# Substitutions at the interface of a nanobody and a class I SAM-dependent methyltransferase

The target was a class I SAM-dependent methyltransferase with the sequence: MEQRTRAGYAGTGPGAITPDGCAVELYARLPVGSEPDVIAGAVPAGARILELGCGVGRMTHALLERGFEVTAVDESPEMLERVRGARTICGQVERLDLGETFDVVLLASFLVHAGDPEVRRGMLRTCVRHLAEGGCVLIQREGADYHTNVPRQRVDPAGFTVRIVSVEAVGDGVDSVYAEYEFPDATWTQTFRSRPLTPEQFETALAEEGLRVDRYLTEDGIWVRAVPVG

The starting binder was a nanobody (VHH) with the sequence: QVKLQESGGGLVQPGESLTLSCAVSVRDFSLYDFGWYRQAPGKQREMVASISYSGKTGYLDSVKGRFTVSRDNTKNTVKLQMNSLKPEDTAIYYCNAGYSALPPGYDYWGQGTQVTVSS

Predicted complex (target, then binder):
């Protein structure tokens, strides 16, 4: 047995697939979108950024192009092999302790919606541990109807279709989400666990770990700037 | 909240043109990708045209060369120019907004506008 998948997670399709069902080749093909512009508008120019869960570095590379200094963390060595121009660290986000601080800690890709609350708490502690005085945490949340607007699909202008095929409750406020990514030459699937969080639940989770929302950066509440309480 | 309102539908003859417009109520219009989808009676909703936040476009093969999608970031509008209309283009047309592919985030939809091309 080379590697076990994480319980409740799966992935299919060509190439290496991480324990949480993420296909490395798929993620290397995905466009970065407008998220780097949201991040850049919320932080000082040239900020030192700790990126938690960087994957293949799509966001990493976009931030480097904008003049930020990025330290990129992912648990998958196969993902990190694709990262260029940034310091990389292979490790679990929820356990990371670098002994240093950053102007910005980035917790994207819906990581805050981890089904296991202890994993979420660990990730938030990692954010606080690595935050310099006057710094901020940037968090990407699921939108309000992420788990209810199902099935859904969208055709990306780059020529692929992404689908949320089904969402199924699996207990304790956690859903199993089944997604498909269809390209002309390949199809990937991913099953993952996600805990929906109302704004109240999200803000409570932050407060438990010493953070508060400074502001919601986008009208739909998906991007959030958080700061230490006090 | 993101709100979309389509207009410009109607009844036309084959070969004629229509321009659909989508008025988008959102603070940061330029961050969104947009699409036009259509649904004919008894068929699944299908993407017709899309335009990314950076202006890259995509089209359903059957409309390529006849339809053009555009966006105006100053007026917060998305348009679909439909030329050389055929009876097969008869459908309700929906404006859609979302972020790019990562992770499949949102889907904001208008209520739709009817396009009917007489046979």
């Amino acid at each position: 047995m080379e590697q076990r998948t994480r319980a409740g997670y799966a992935g299919t399709g060509p190439g290496a697939i991480t324990p949480d069902g993420c296909a490395v080749e798929l993620y290397a093909r995905l466009p970065v979108g407008s998220e780097p512009d949201v991040i850049a508008g919320a932080v000082p120019a040239g900020a030192r950024i700790l990126e938690l869960g960087c994957g293949v570095g799509r966001m990493t590379h976009a931030l480097l192009e904008r003049g930020f200094e990025v330290t990129a963390v992912d648990e998958s060595p196969e993902m990190l092999e694709r990262v260029r121009g940034a310091r990389t660290i292979c490790g679990q986000v929820e356990r990371l302790d670098l002994g240093e601080t950053f102007d910005v800690v980035l917790l994207a890709s819906f990581l805050v919606h981890a089904g296991d609350p202890e994993v979420r708490r660990g990730m938030l502690r990692t954010c606080v541990r690595h935050l310099a005085e006057g710094g901020c945490v940037l968090i990407q949340r699921e939108g309000a109807d992420y788990h209810t607007n199902v099935p859904r699909q969208r055709v990306d202008p780059a020529g692929f279709t992404v689908r949320i095929v089904s969402v199924e409750a699996v207990g304790d406020g956690v859903d199993s989400v089944y997604a498909e990514y269809e390209f002309p030459d390949a199809t990937w699937t991913q099953t993952f666990r996600s805990r929906p969080l109302t704004p109240e639940q999200f803000e409570t989770a932050l407060a438990e770990e010493g953070l508060r929302v400074d502001r919601y950066l986008t009208e739909d509440g998906i991007w959030v700037r958080a700061v230490p309480v006090g | 909240q993101v709100k979309l309102q389509e207009s410009g539908g109607g009844l036309v003859q084959p070969g004629e043109s229509l321009t659909l417009s989508c008025a988008v109520s959102v603070r940061d219009f330029s961050l969104y990708d947009f699409g036009w989808y259509r649904q004919a009676p008894g068929k699944q909703r299908e993407m017709v045209a899309s335009i990314s936040y950076s202006g890259k476009t995509g089209y359903l093969d059957s409309v390529k060369g006849r339809f053009t999608v555009s966006r105006d970031n100053t007026k917060n509008t998305v348009k679909l120019q439909m030329n050389s209309l055929k009876p097969e283009d008869t459908a309700i047309y929906y404006c859609n907004a979302g972020y790019s592919a990562l992770p499949p985030g949102y889907d904001y939809w208008g209520q739709g506008t009817q396009v009917t091309v007489s046979s």

Residues were numbered sequentially along each chain, not by an antibody scheme. In the starting model, the binder's CDR1 reached the target's acidic E219–D220 loop and helical residues S34 and V38. CDR2 and the framework lay against target V155 and P157, while CDR3 extended toward target F110 and Y146. All structures and binding effects described here were computed, and would need confirmation by experiment.

Round 1. The substitution V26→T altered a CDR1 valine that rested against target E219. It was a predicted gain for binding and was carried into the working design. The threonine hydrogen-bonded to E219, suggesting that a hydroxyl suited this acidic neighbour better than a methyl group of similar size.

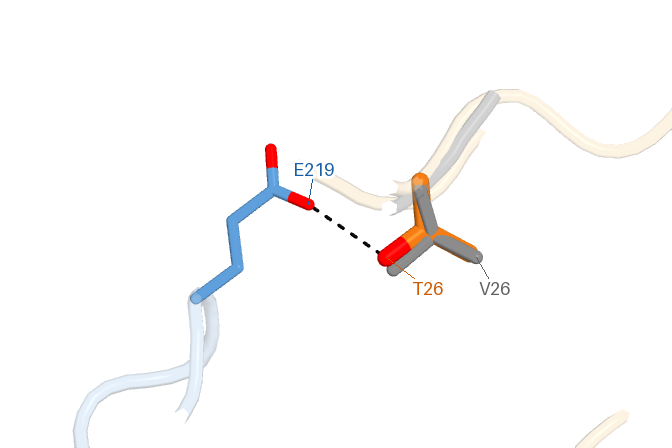
V26→T beside target E219, with the old side chain in gray, the new one in orange and the target in blue. The close-ups each come from a single predicted structure, whose polar contacts are dashed; the discussion ignores those that don't recur across predictions.

Round 2. R27→P + N96→K changed a CDR1 arginine that lay against target E219 and bonded to it through its backbone, along with a CDR3 asparagine that grazed target R154. The variant was predicted to bind far less strongly and was discarded. No reliable pose emerged. Proline lacks a backbone NH and may have broken the bond to E219, but the lysine could also have been responsible.

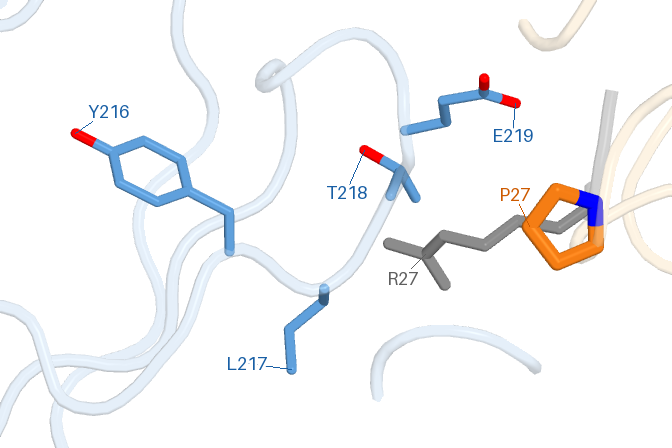
R27→P with target Y216, L217, T218 and E219.

Round 3. Y32→N replaced a CDR1 tyrosine that only brushed target D220 in the working design. In the model it seemed to hurt binding severely, and it was dropped. The asparagine found no stable partner, and binder Y99, P103 and Y106 each lost a contact, so the ring may have supported CDR3.

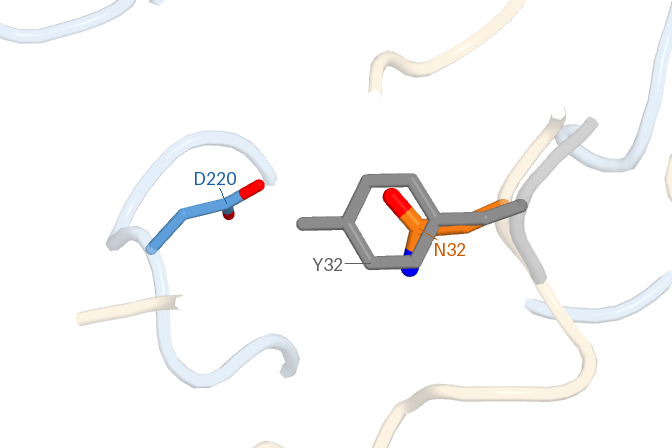
Y32→N near target D220.

Round 4. Y99→R exchanged a CDR3 tyrosine that lay against target E35 and D220 and hydrogen-bonded to the latter. With arginine present, the binder's hold was expected to stay about the same, and tyrosine was retained. Salt bridges formed to both acids, perhaps only offsetting the missing ring and the contacts lost by binder Y106.

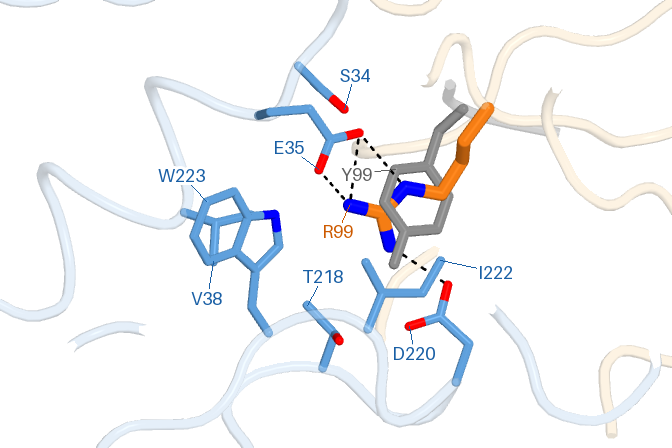
Y99→R among target S34, E35, D220 and I222.

Round 5. R27→K + D28→N altered adjacent CDR1 residues: the arginine contacted target E219, while the aspartate touched target T218 and bonded to the E219 backbone. Where both were made, predicted affinity slipped, and neither was kept. The hydrogen bonds at both positions survived and a like-charge approach to E219 disappeared, but the arginine's packing and several CDR3 contacts were lost. Those losses may have outweighed the relief of repulsion.

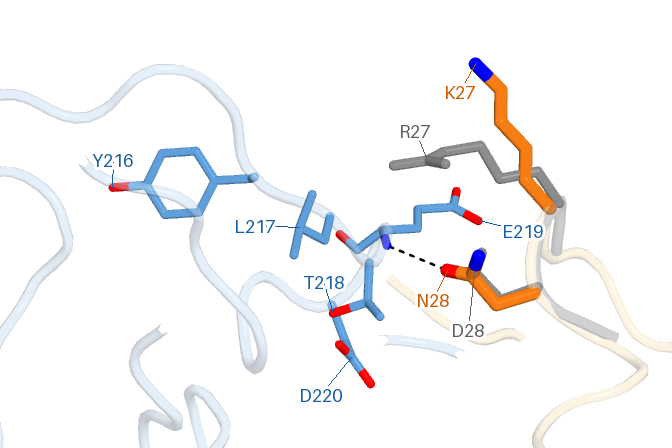
R27→K + D28→N along target residues Y216 to D220.

Round 6. D28→L placed a hydrophobic side chain where the aspartate had met target T218 and E219. Relative to the working design, it sharply lowered computed affinity and was rejected. Leucine still touched T218 but could not bond to the E219 backbone. That polar anchor probably mattered more than a new salt bridge between binder D107 and target R154.

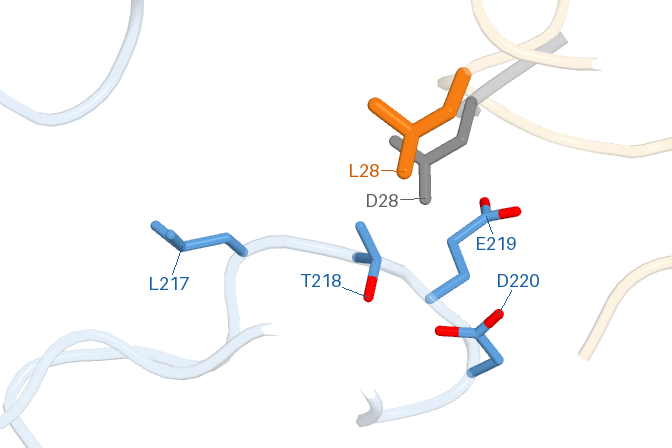
D28→L with target L217, T218, E219 and D220.

Round 7. G105→A added a methyl group to a CDR3 glycine with no persistent target contact. The substitution was modelled as roughly binding-neutral, and glycine stayed. Alanine only skimmed target R152, and the contacts gained and lost by its neighbours apparently balanced.

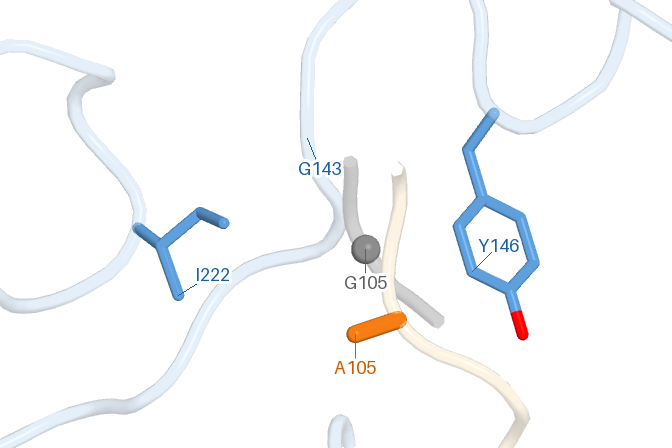
G105→A near target G143, Y146 and I222.

Round 8. Y53→R + Y99→K replaced two tyrosines, one in CDR2 against target G33 and S34, the other in CDR3 against target E35 and D220. By prediction, the variant probably bound much less strongly, and it was set aside. R53 kept the old contacts and added a salt bridge to target D37, while K99 paired with D220 but left E35. Charge pairing may not have repaid the loss of two rings, although the individual effects could not be separated.

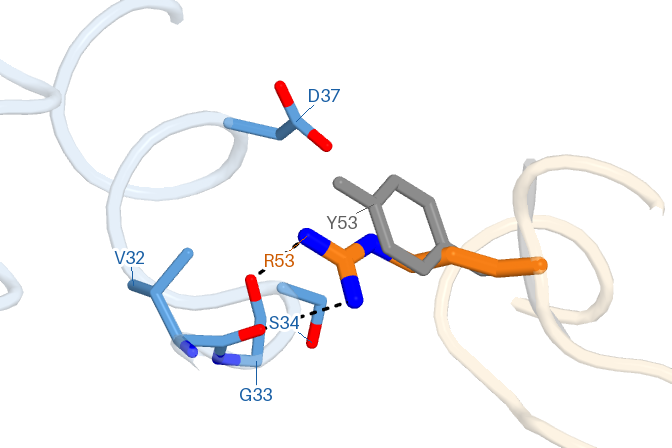
Y53→R with target V32, G33, S34 and D37.

Round 9. G58→L + P104→N changed a CDR2 glycine without a steady partner and a CDR3 proline that touched target V162 and bonded through its backbone to target R152. The pair seemed to help modelled binding, and both entered the working design. L58 settled against target P157, while N104 lay among target F110, E142, Y146 and F192, hydrogen-bonding to Y146. Added hydrophobic contact, a reseated CDR3, or both could have explained the gain.

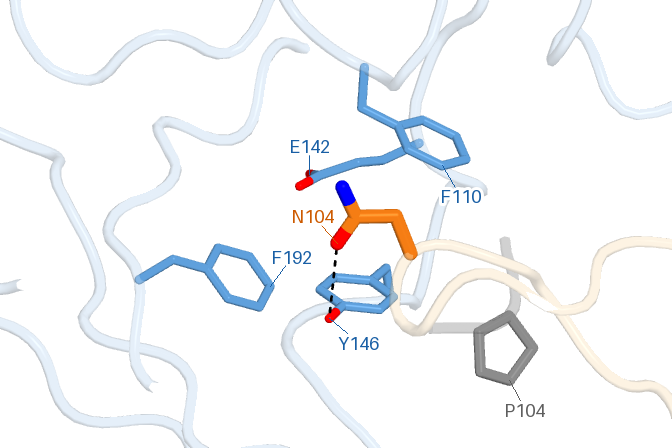
P104→N among target F110, E142, Y146 and F192, with the old binder laid onto the new pose.

Round 10. D33→Y replaced a CDR1 aspartate that by then touched target P157 and sat close to the like-charged target D156. With tyrosine present, the binder's hold was predicted to tighten, and the substitution was adopted. Y33 lay against target R154 and P157 and hydrogen-bonded to R154. A neutral ring plausibly removed repulsion while covering more of this surface.

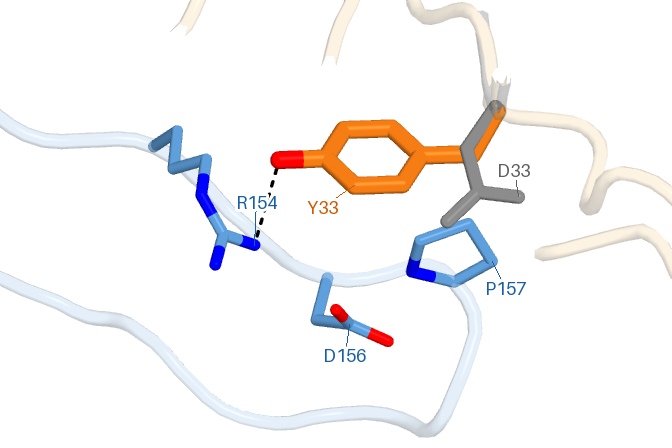
D33→Y with target R154, D156 and P157.

Round 11. Y53→S shortened the CDR2 tyrosine that covered target G33 and S34 and bonded to the G33 backbone. Computed affinity was essentially preserved, and the working design kept tyrosine. Serine hydrogen-bonded to S34 instead, suggesting that a small polar residue could stand in for the ring.

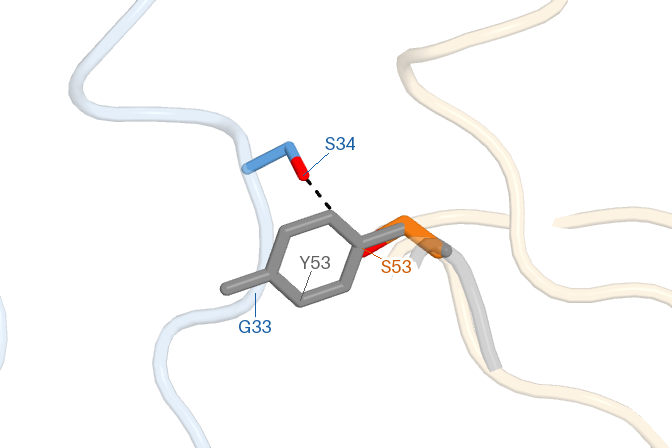
Y53→S beside target G33 and S34.

Round 12. L102→T altered a CDR3 leucine nestled against target Y27, R58 and F110. Against the working design, it lowered predicted affinity and was not kept. Threonine made only glancing contacts, and neighbouring binder residues P103 and N104 lost interactions too. It was probably too short and polar for this largely aromatic patch.

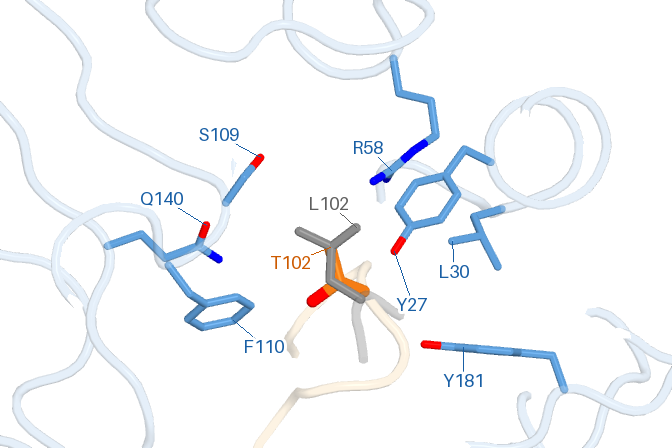
L102→T among target Y27, L30, R58 and F110.

Round 13. Y99→P substituted the CDR3 tyrosine that engaged target E35 and D220. This was a predicted loss for binding, and tyrosine remained. Proline touched target I222 but neither acid, and binder A101 and L102 also lost contacts. Unlike tyrosine or arginine, it offered no hydrogen-bond donor, and its rigidity may have displaced the loop.

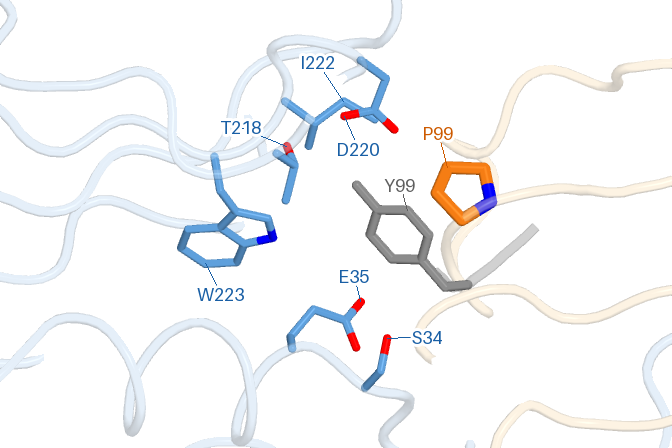
Y99→P among target E35, T218, D220 and I222.

Round 14. S100→D changed a CDR3 serine whose backbone bonded to target R154. The variant was expected to bind less strongly and was discarded. Aspartate kept that bond, added one to target Q140, and pressed against target E35 and F110. Bringing its negative charge next to E35 probably cost more than the extra contacts returned.

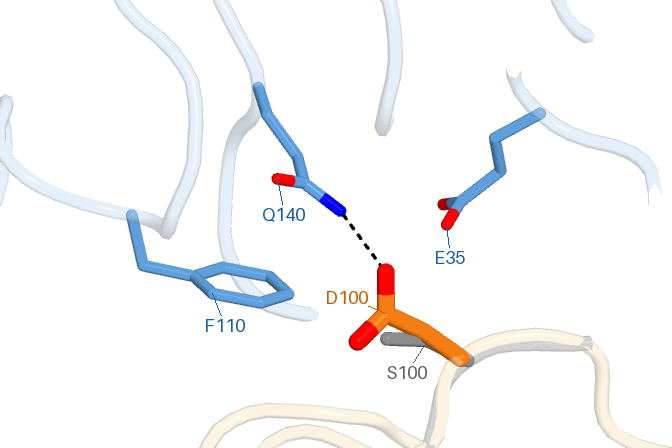
S100→D with target E35, F110 and Q140.

Round 15. R27→S + S30→Q altered the CDR1 arginine on target E219 and a nearby serine with no lasting target contact. The pair seemed not to matter for modelled binding and was not carried forward. S27 preserved the backbone bond to E219, and Q30 remained without a partner. Position 27 therefore appeared to act mainly through its backbone, making lost arginine packing a less likely explanation for round 5.

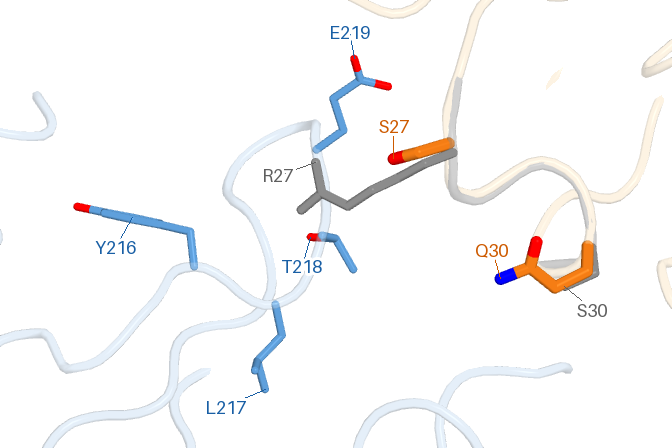
R27→S + S30→Q with target residues Y216 to E219.

Round 16. L102→Y + D107→E enlarged two CDR3 residues, the leucine against target Y27, R58 and F110 and the aspartate against target R154. With both made, predicted affinity fell, and the pair was rejected. Y102 added contact with target L30 and a hydrogen bond to R58, and E107 stayed on R154. However, binder A101 lost its bond to target Y181, and binder P103 left target Y27. Extra bulk at either position may have shifted the loop, but the contacts did not clearly explain the loss.

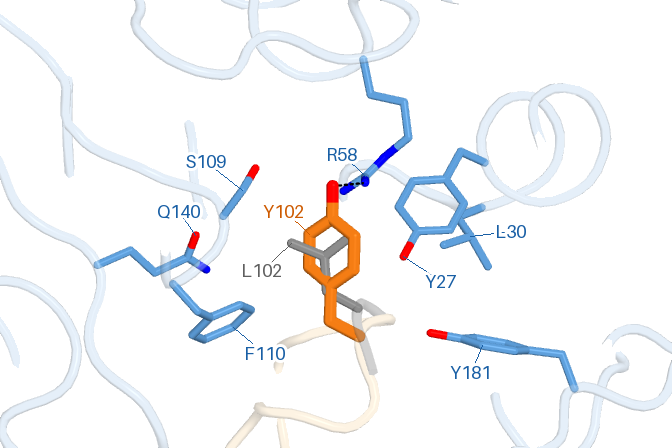
L102→Y among target Y27, L30, R58, F110 and Y181.

The best design carried V26→T + D33→Y + G58→L + P104→N. Its interface was modelled with confidence, and it was predicted to bind far better than the starting nanobody.

Its sequence was: QVKLQESGGGLVQPGESLTLSCAVSTRDFSLYYFGWYRQAPGKQREMVASISYSGKTLYLDSVKGRFTVSRDNTKNTVKLQMNSLKPEDTAIYYCNAGYSALPNGYDYWGQGTQVTVSS

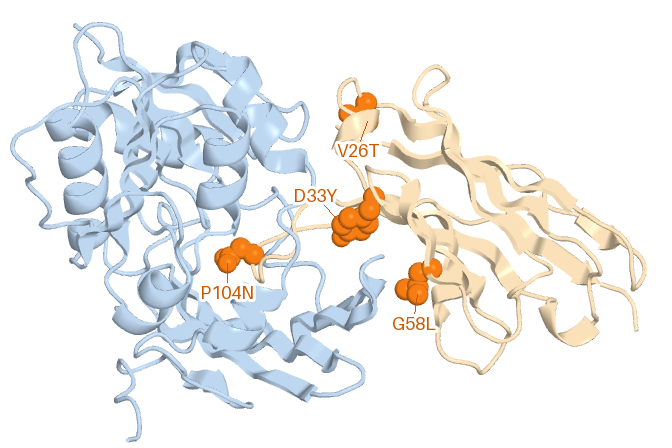
The final complex, with the target in pale blue, the binder in pale orange and the side chains that differ from the start as orange spheres.

Overall, the predictions favored a binder that met the target's acidic loop with hydrogen bonds: a small hydroxyl at binder position 26, an available backbone at 27, aspartate at 28, and tyrosine or arginine at 99. Around target R154 and P157, they favored a neutral aromatic residue at binder position 33. Leucine at 58 also reached P157, but was supported only together with asparagine at 104. The patch around target Y27 and F110 was best served by leucine at binder position 102, while tyrosine at 32 appeared to support the interface indirectly. Binder positions 27, 30, 53 and 105 tolerated some change.

The predictions argued against leucine at 28, asparagine at 32, proline at 99, a small polar residue at 102, and acids at 33 or 100, where they faced acids on the target. Additional salt bridges alone were no reliable route to stronger predicted binding.